Client: My target is a DUF458 domain-containing protein, with this sequence: MLKNNTIRTFNNAIISSNDFINRVKELNEEGLDIYIGTDSQVIKEKISIVTCVCFYKKGIKKNQIFYIKKRVPAKRYPTLRSRILFEAYTALEMALEMDPYINGKLTVHLDIGSDPIKCKTAKFEKELRMLVGSQGFGCEIKPNSWASSSIADKFTKS

My starting design is a nanobody: QVQLQESGGGLVQAGGSLRLSCAASGGRFFFHMSAWFRQAPGKAREFAAGINPILDRTDYEDSVKGRFTISRDNAKNTMYLQMNSLKPEDTAVYYCAAVSRVFRESVRDESEYDYWGKGTQVTVSS

Backbone model:
Amino acid sequence: MLKNNTIRTFNNAIISSNDFINRVKELNEEGLDIYIGTDSQVIKEKISIVTCVCFYKKGIKKNQIFYIKKRVPAKRYPTLRSRILFEAYTALEMALEMDPYINGKLTVHLDIGSDPIKCKTAKFEKELRMLVGSQGFGCEIKPNSWASSSIADKFTKS
Amino acid sequence: QVQLQESGGGLVQAGGSLRLSCAASGGRFFFHMSAWFRQAPGKAREFAAGINPILDRTDYEDSVKGRFTISRDNAKNTMYLQMNSLKPEDTAVYYCAAVSRVFRESVRDESEYDYWGKGTQVTVSS
Repeated sequence: MLKNNTIRTFNNAIISSNDFINRVKELNEEGLDIYIGTDSQVIKEKISIVTCVCFYKKGIKKNQIFYIKKRVPAKRYPTLRSRILFEAYTALEMALEMDPYINGKLTVHLDIGSDPIKCKTAKFEKELRMLVGSQGFGCEIKPNSWASSSIADKFTKS
Repeated sequence: QVQLQESGGGLVQAGGSLRLSCAASGGRFFFHMSAWFRQAPGKAREFAAGINPILDRTDYEDSVKGRFTISRDNAKNTMYLQMNSLKPEDTAVYYCAAVSRVFRESVRDESEYDYWGKGTQVTVSS
């Protein structure tokens, strides 16, 4: 994932995969926690998917955000289920690539809701929590999944 | 480095059943697009069963359809092949295969798979 894609900072500057890995190690050593969020949007015949890596700790003023944006043919993932699983598996791919460089907790955020009446995605909660949890990562959904619902979502629309 | 390991092979009488398992070692790994391939003595390796969980697709070689079932257990991070009504023609070395990246389309295409097990022998006696 890291070597095959353009990695950008929050301000859209490009960073090499080696420089990104060094930055990950530095921020983790400074005590920031790591959150990986994915979000996708169908635009015409394409799916725009964003994976962001967010470094955050309450009380530390050195928050940083990095992202990768990809576009794939929309026909590749034609259903709500296939798009939600694509988001989750993409986040897990990033988490597995970053895990060797991290001494702390890594949490995956998913842009799904928990209310089966109000949210079309709620039926996937149990499956996705088990998928993420089986790898030893934290898992959050709406409303606590700010890395996906707020941060990644910002870049899928731009 | 991640490696796949098959288990559950052995000798069985025709009409019998076996369950093959595939697990990963040497690092963190999860199964998404995955398959079983088999190689009978003196033959090329061929597709037996495959799964793409993102697309909710399972696929089977015609000769095993209805008898074999591919599945995954996400909690155990293990892929399975349930083989029922075994025939002498099912005698082969069975290989599990998996992808390293999410963006894969064809479960049948051997070249799509980045990780391979060493194989497990299944022998079906008449």

How does it sit on the target?

Consultant: It lies across a mostly helical surface. Numbering sequentially along each chain, not by an antibody scheme, the binder's F30 and H32 in CDR1, P53 and I54 in CDR2, and V102 in CDR3 surround the target's Y89. Binder F103 covers target K70, V72 and F86, while binder R28 and E105 form salt bridges with target D99 and R76. All structures and outcomes here are computed predictions, with no measurements behind them.

Client: The first trial changes E to W at position 105, the CDR3 residue paired with target R76. Is it true that binding would be unaffected?

Consultant: No, predicted binding drops sharply, and no reliable pose emerges. Tryptophan cannot form the salt bridge, and its bulk may be hard to accommodate. The starting design remains the baseline.

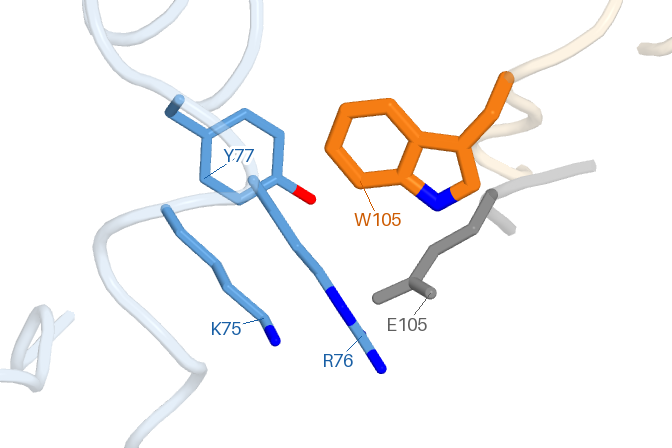
E to W at position 105 near target K75, R76 and Y77, with the old side chain gray, the new one orange and target residues blue. Throughout, dashed lines are the polar contacts of just the one model drawn; the text counts only contacts that most of the models share.

Client: P53 in CDR2 rests against target Y89. Does the variant with P to L at position 53 lose affinity?

Consultant: Yes, much of the predicted affinity is lost, and the binder cannot be placed with confidence. Leucine may reach too far for the space beside Y89. The change is dropped.

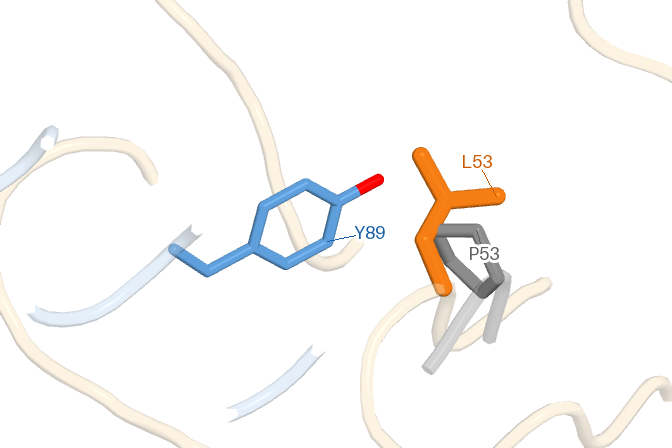
P to L at position 53, beside target Y89.

Client: Besides its salt bridge with target D99, R28 in CDR1 touches L96 and F137 and hydrogen-bonds to the Q135 backbone. With R to N at position 28, what happens to binding?

Consultant: Predicted binding decreases greatly, with no dependable pose. Asparagine is neutral and probably too short to span those partners, so R28 stays.

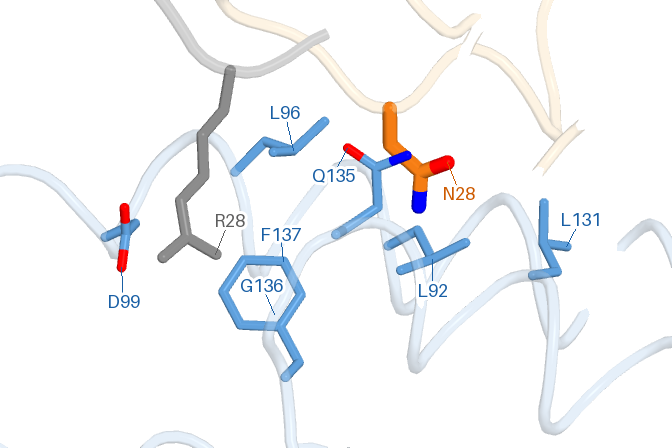
R to N at position 28, overlaid on the earlier pose near target L96, D99, Q135 and F137.

Client: R101 in CDR3 only grazes target N4 and E93. Can R to T at position 101 be regarded as beneficial?

Consultant: Yes, it is predicted to be highly beneficial, and this becomes the baseline. Threonine hydrogen-bonds to E93. A compact polar side chain may suit this loop, though that bond alone hardly explains so large a gain.

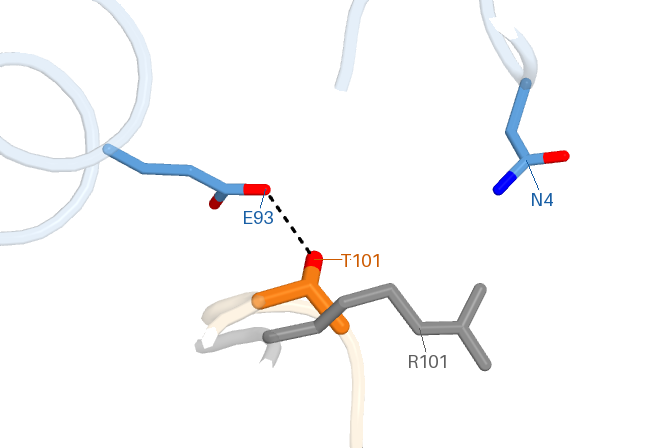
R to T at position 101, with target N4 and E93.

Client: In CDR2, I54 nestles among target Y77, S82, L85, F86 and Y89, and D56 forms a salt bridge with R81. Would I to V at position 54 plus D to A at position 56 leave binding unaffected?

Consultant: No, binding is expected to drop, so neither is kept. Valine loses target S82, and alanine makes no lasting contact. Binder L55 picks up target R76, but binder V102 loses a backbone hydrogen bond to E93. Looser packing, the missing charge pair or both could be responsible.

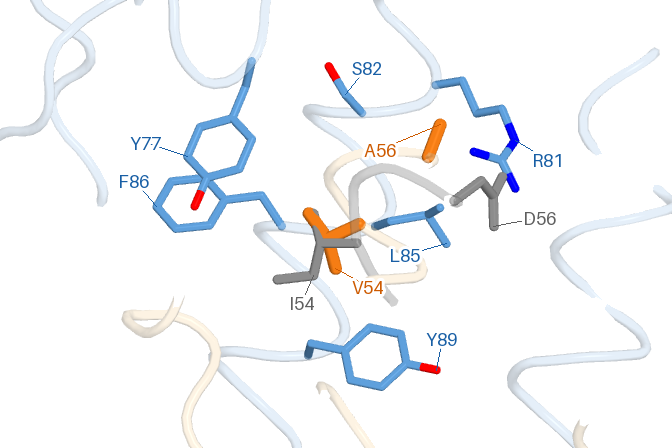
I to V at position 54 and D to A at position 56, with target Y77, R81, S82, L85, F86 and Y89.

Client: Binder R28 still engages target L96, D99, Q135 and F137. Does R to S at position 28 cost affinity?

Consultant: Yes, the predicted loss is large, and no trustworthy pose remains. Serine, like asparagine, lacks arginine's reach and charge, which suggests that at least one of these matters. The baseline stands.

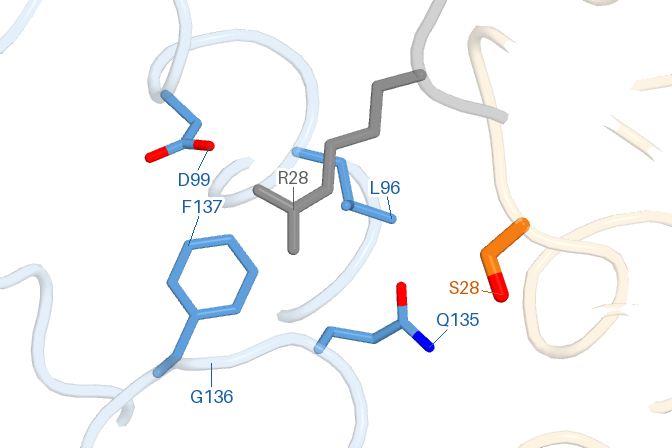
R to S at position 28, overlaid on the earlier pose near target L96, D99, Q135 and F137.

Client: F30 in CDR1 lies against target Y89, L92, L96, L131 and Q135. What happens with F to R at position 30?

Consultant: Modelled binding falls steeply, without a convincing pose, and the change is discarded. A charge is probably costly to bury in this leucine-rich patch.

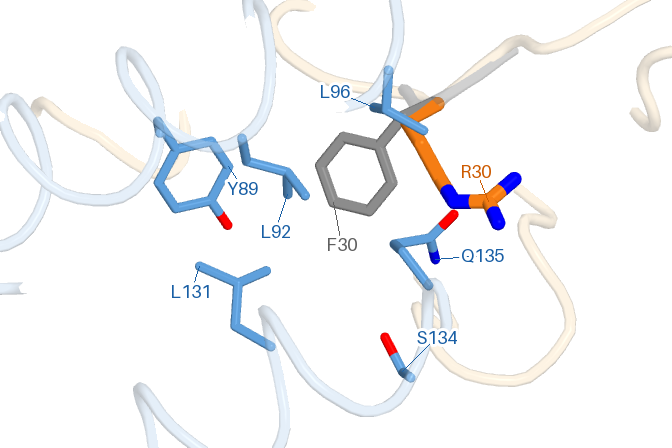
F to R at position 30, overlaid on the earlier pose near target Y89, L92, L96 and L131.

Client: In CDR3, V102 touches target F86, Y89 and T90, and its backbone bonds to E93. F103 covers K70, V72 and F86. Is V to A at position 102 together with F to D at position 103 beneficial?

Consultant: Yes, the pair is predicted to help, and it joins T101 in the baseline. Alanine keeps valine's contacts. Aspartate gives up target V72, stays against F86 and forms a salt bridge with K70. That charge pairing is a plausible reason, but neither change is tested alone.

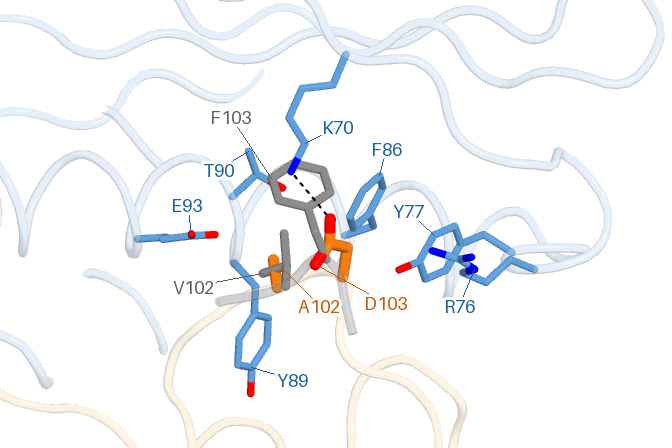
V to A at position 102 and F to D at position 103, with target K70, F86, Y89, T90 and E93.

Client: In this baseline, binder F30 touches target L92, L96 and Q135. Is it true that F to I at position 30 leaves binding unaffected?

Consultant: Yes, predicted binding is essentially unaffected. Isoleucine keeps those contacts and also reaches Y89 and L131, so an aromatic ring seems unnecessary. With no clear gain, F30 stays.

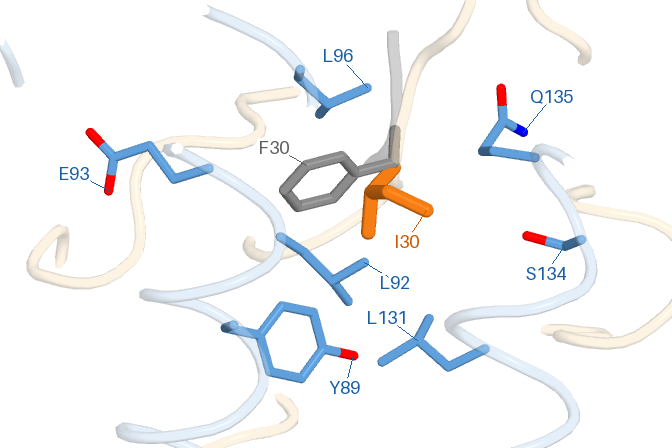
F to I at position 30, among target Y89, L92, L96, L131 and Q135.

Client: The next trial combines F to D at position 30, on that same patch, with P to V at position 53, against target Y89. Is affinity lost?

Consultant: Yes, predicted affinity declines, and the pair is set aside. Aspartate keeps only target Q135. Valine retains Y89 and adds a backbone hydrogen bond to R81. Losing the leucine contacts is the likelier cause, although this trial cannot separate the changes.

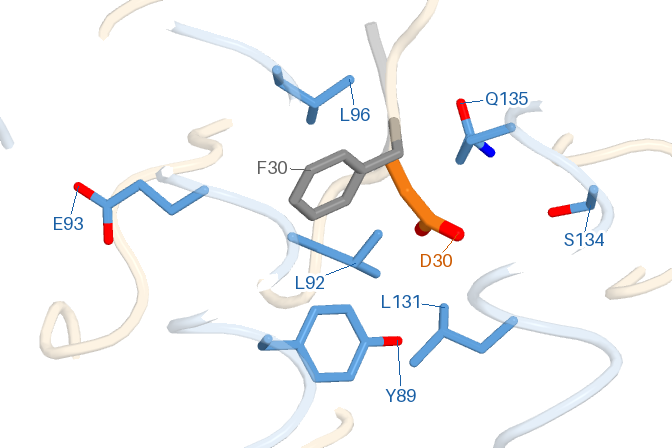
F to D at position 30, near target L92, L96 and Q135.

Client: Starting again from F30 against target L92, L96 and Q135, what does F to L at position 30 do?

Consultant: Predicted binding stays put, as does the baseline. Leucine touches target Y89, L92 and Q135. The binder's framework residues N74 and N77 gain hydrogen bonds to Q135, its A102 backbone gains one to target Y77, and its R28 loses F137. Keeping the patch covered with a hydrophobic side chain appears to be enough.

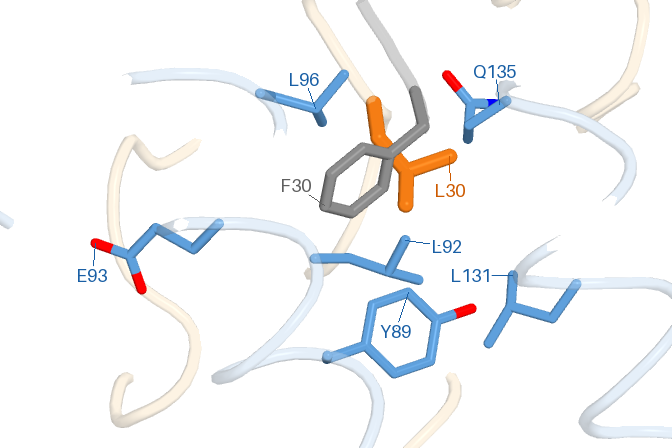
F to L at position 30, among target Y89, L92, L96 and Q135.

Client: Binder R28 engages target D99, Q135 and F137, while binder T101 rests on E93. Is R to N at position 28 with T to N at position 101 beneficial?

Consultant: No, it is predicted to be strongly detrimental, and neither is kept. N28 only skims target L96 and D99, without the salt bridge or backbone bond, and N101 hardly meets E93. Asparagine at 28 is damaging alone in the earlier trial, so it could account for the loss.

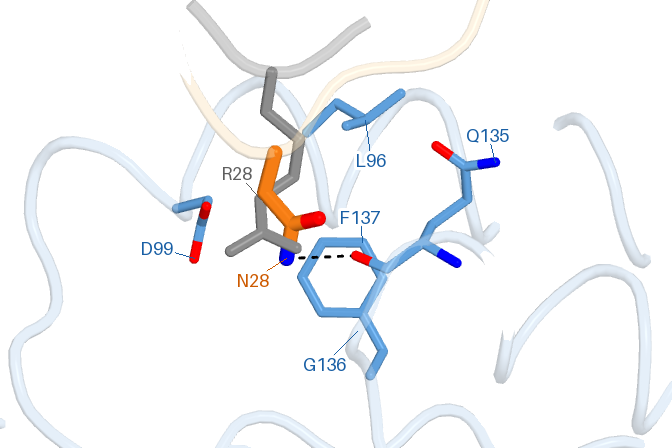
R to N at position 28, near target L96, D99, Q135 and F137.

Client: Would F to V at position 30, where the ring meets target L92, L96 and Q135, leave binding unaffected?

Consultant: Yes, the prediction is about level, and F30 remains. Valine holds those contacts and adds Y89. Hydrophobic character seems to matter more here than size.

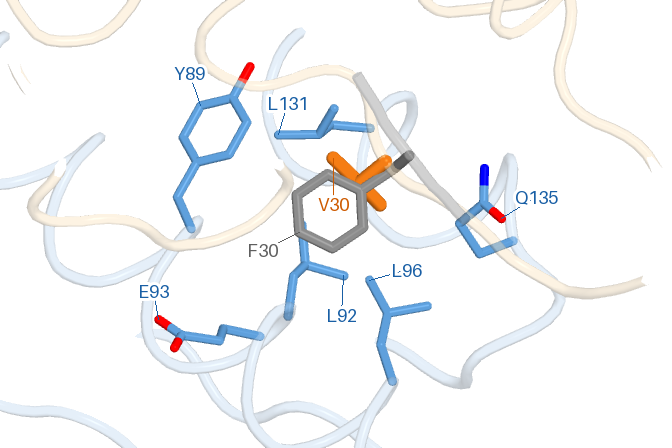
F to V at position 30, among target Y89, L92, L96 and Q135.

Client: F29 in CDR1 brushes target L96 and Q135, and binder T101 sits against E93. Does F to M at position 29 with T to R at position 101 lose affinity?

Consultant: No, predicted affinity is preserved, and the baseline is unchanged. Methionine only grazes Q135, and arginine lies against E93. The extra hydrogen bonds seen with L30 reappear, while binder R28 loses its packing against D99. Since restoring arginine costs nothing evident here, threonine's earlier advantage may depend on the surrounding residues.

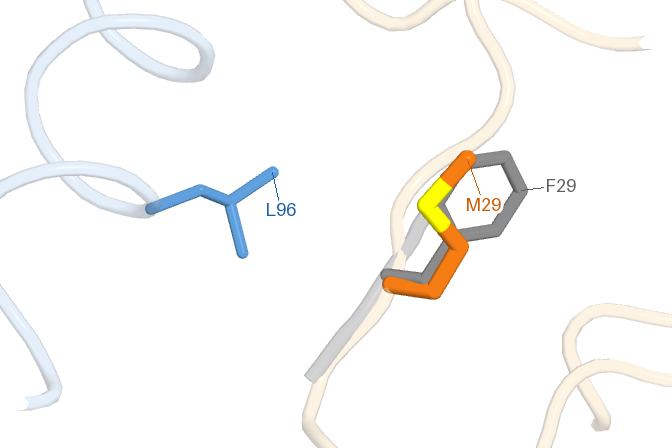
F to M at position 29, near target L96.

Client: Take P to V at position 53 by itself, where proline touches target Y89. What happens to binding?

Consultant: Predicted binding increases, making this the baseline. Valine keeps Y89 and forms a backbone hydrogen bond to target R81. Unlike proline it has a backbone NH, and it is shorter than leucine, which may explain the fit. This also points to D30 as the liability in the earlier pair.

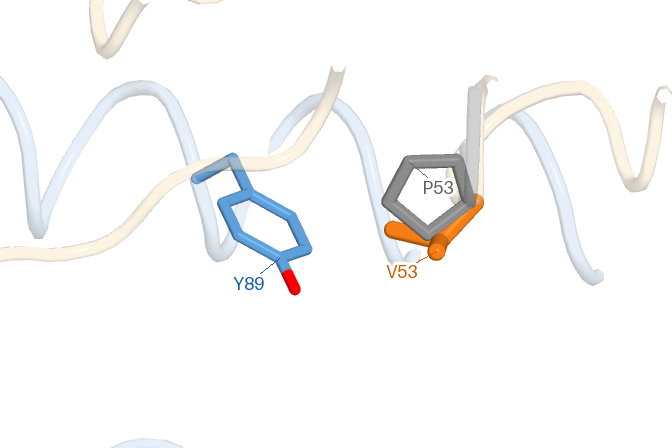
P to V at position 53, beside target Y89.

Client: F31 in CDR1 makes only glancing contact with target Y89. Can F to Y at position 31 be regarded as beneficial?

Consultant: No, it is predicted to be inconsequential and is not kept. Tyrosine is just as peripheral, so its hydroxyl probably has little to engage. Binder D56 gains packing against target R81, while binder F30 loses Y89 and binder D103 loses a backbone bond to R76.

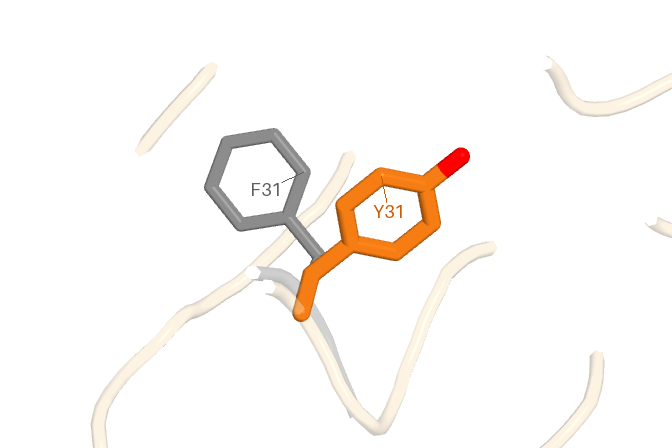
F to Y at position 31, with no target residue near enough to be drawn.

Client: Which design is best overall?

Consultant: The one carrying V53, T101, A102 and D103. It has a confidently modelled interface and is predicted to bind far better than the start. Its sequence is: QVQLQESGGGLVQAGGSLRLSCAASGGRFFFHMSAWFRQAPGKAREFAAGINVILDRTDYEDSVKGRFTISRDNAKNTMYLQMNSLKPEDTAVYYCAAVSTADRESVRDESEYDYWGKGTQVTVSS

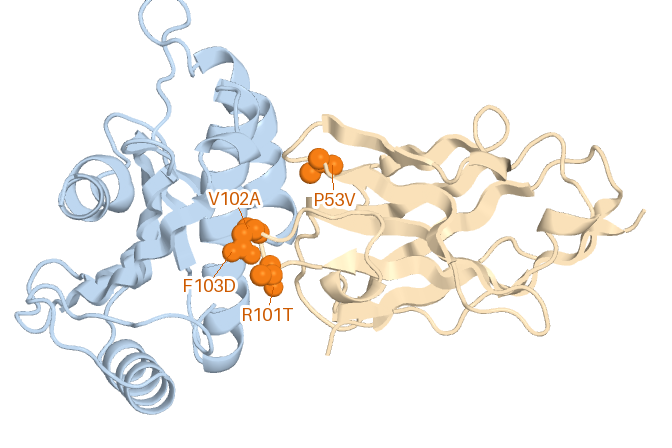
The final complex, with the target pale blue, the binder pale orange and side chains that differ from the start as orange spheres.

Client: What does this target want from a binder?

Consultant: The predictions favor a hydrophobic center flanked by matched charges. Binder I54 sits among target Y77, L85, F86 and Y89, with compact valine beside it at 53. Position 30 needs a hydrophobic side chain for the patch around target L92 and L96, and F, I, L and V all serve. Around these, binder R28 pairs with target D99, D103 with K70, and E105 with R76. T101 and A102 fit beside target E93, though the case for D103 and A102 is a joint one, and threonine's benefit may depend on context. Binder positions 29 and 31 appear tolerant of the similar residues tried.

The predictions argue against short neutral residues at 28, charge at 30, leucine at 53, tryptophan at 105, and trimming I54 and D56 together.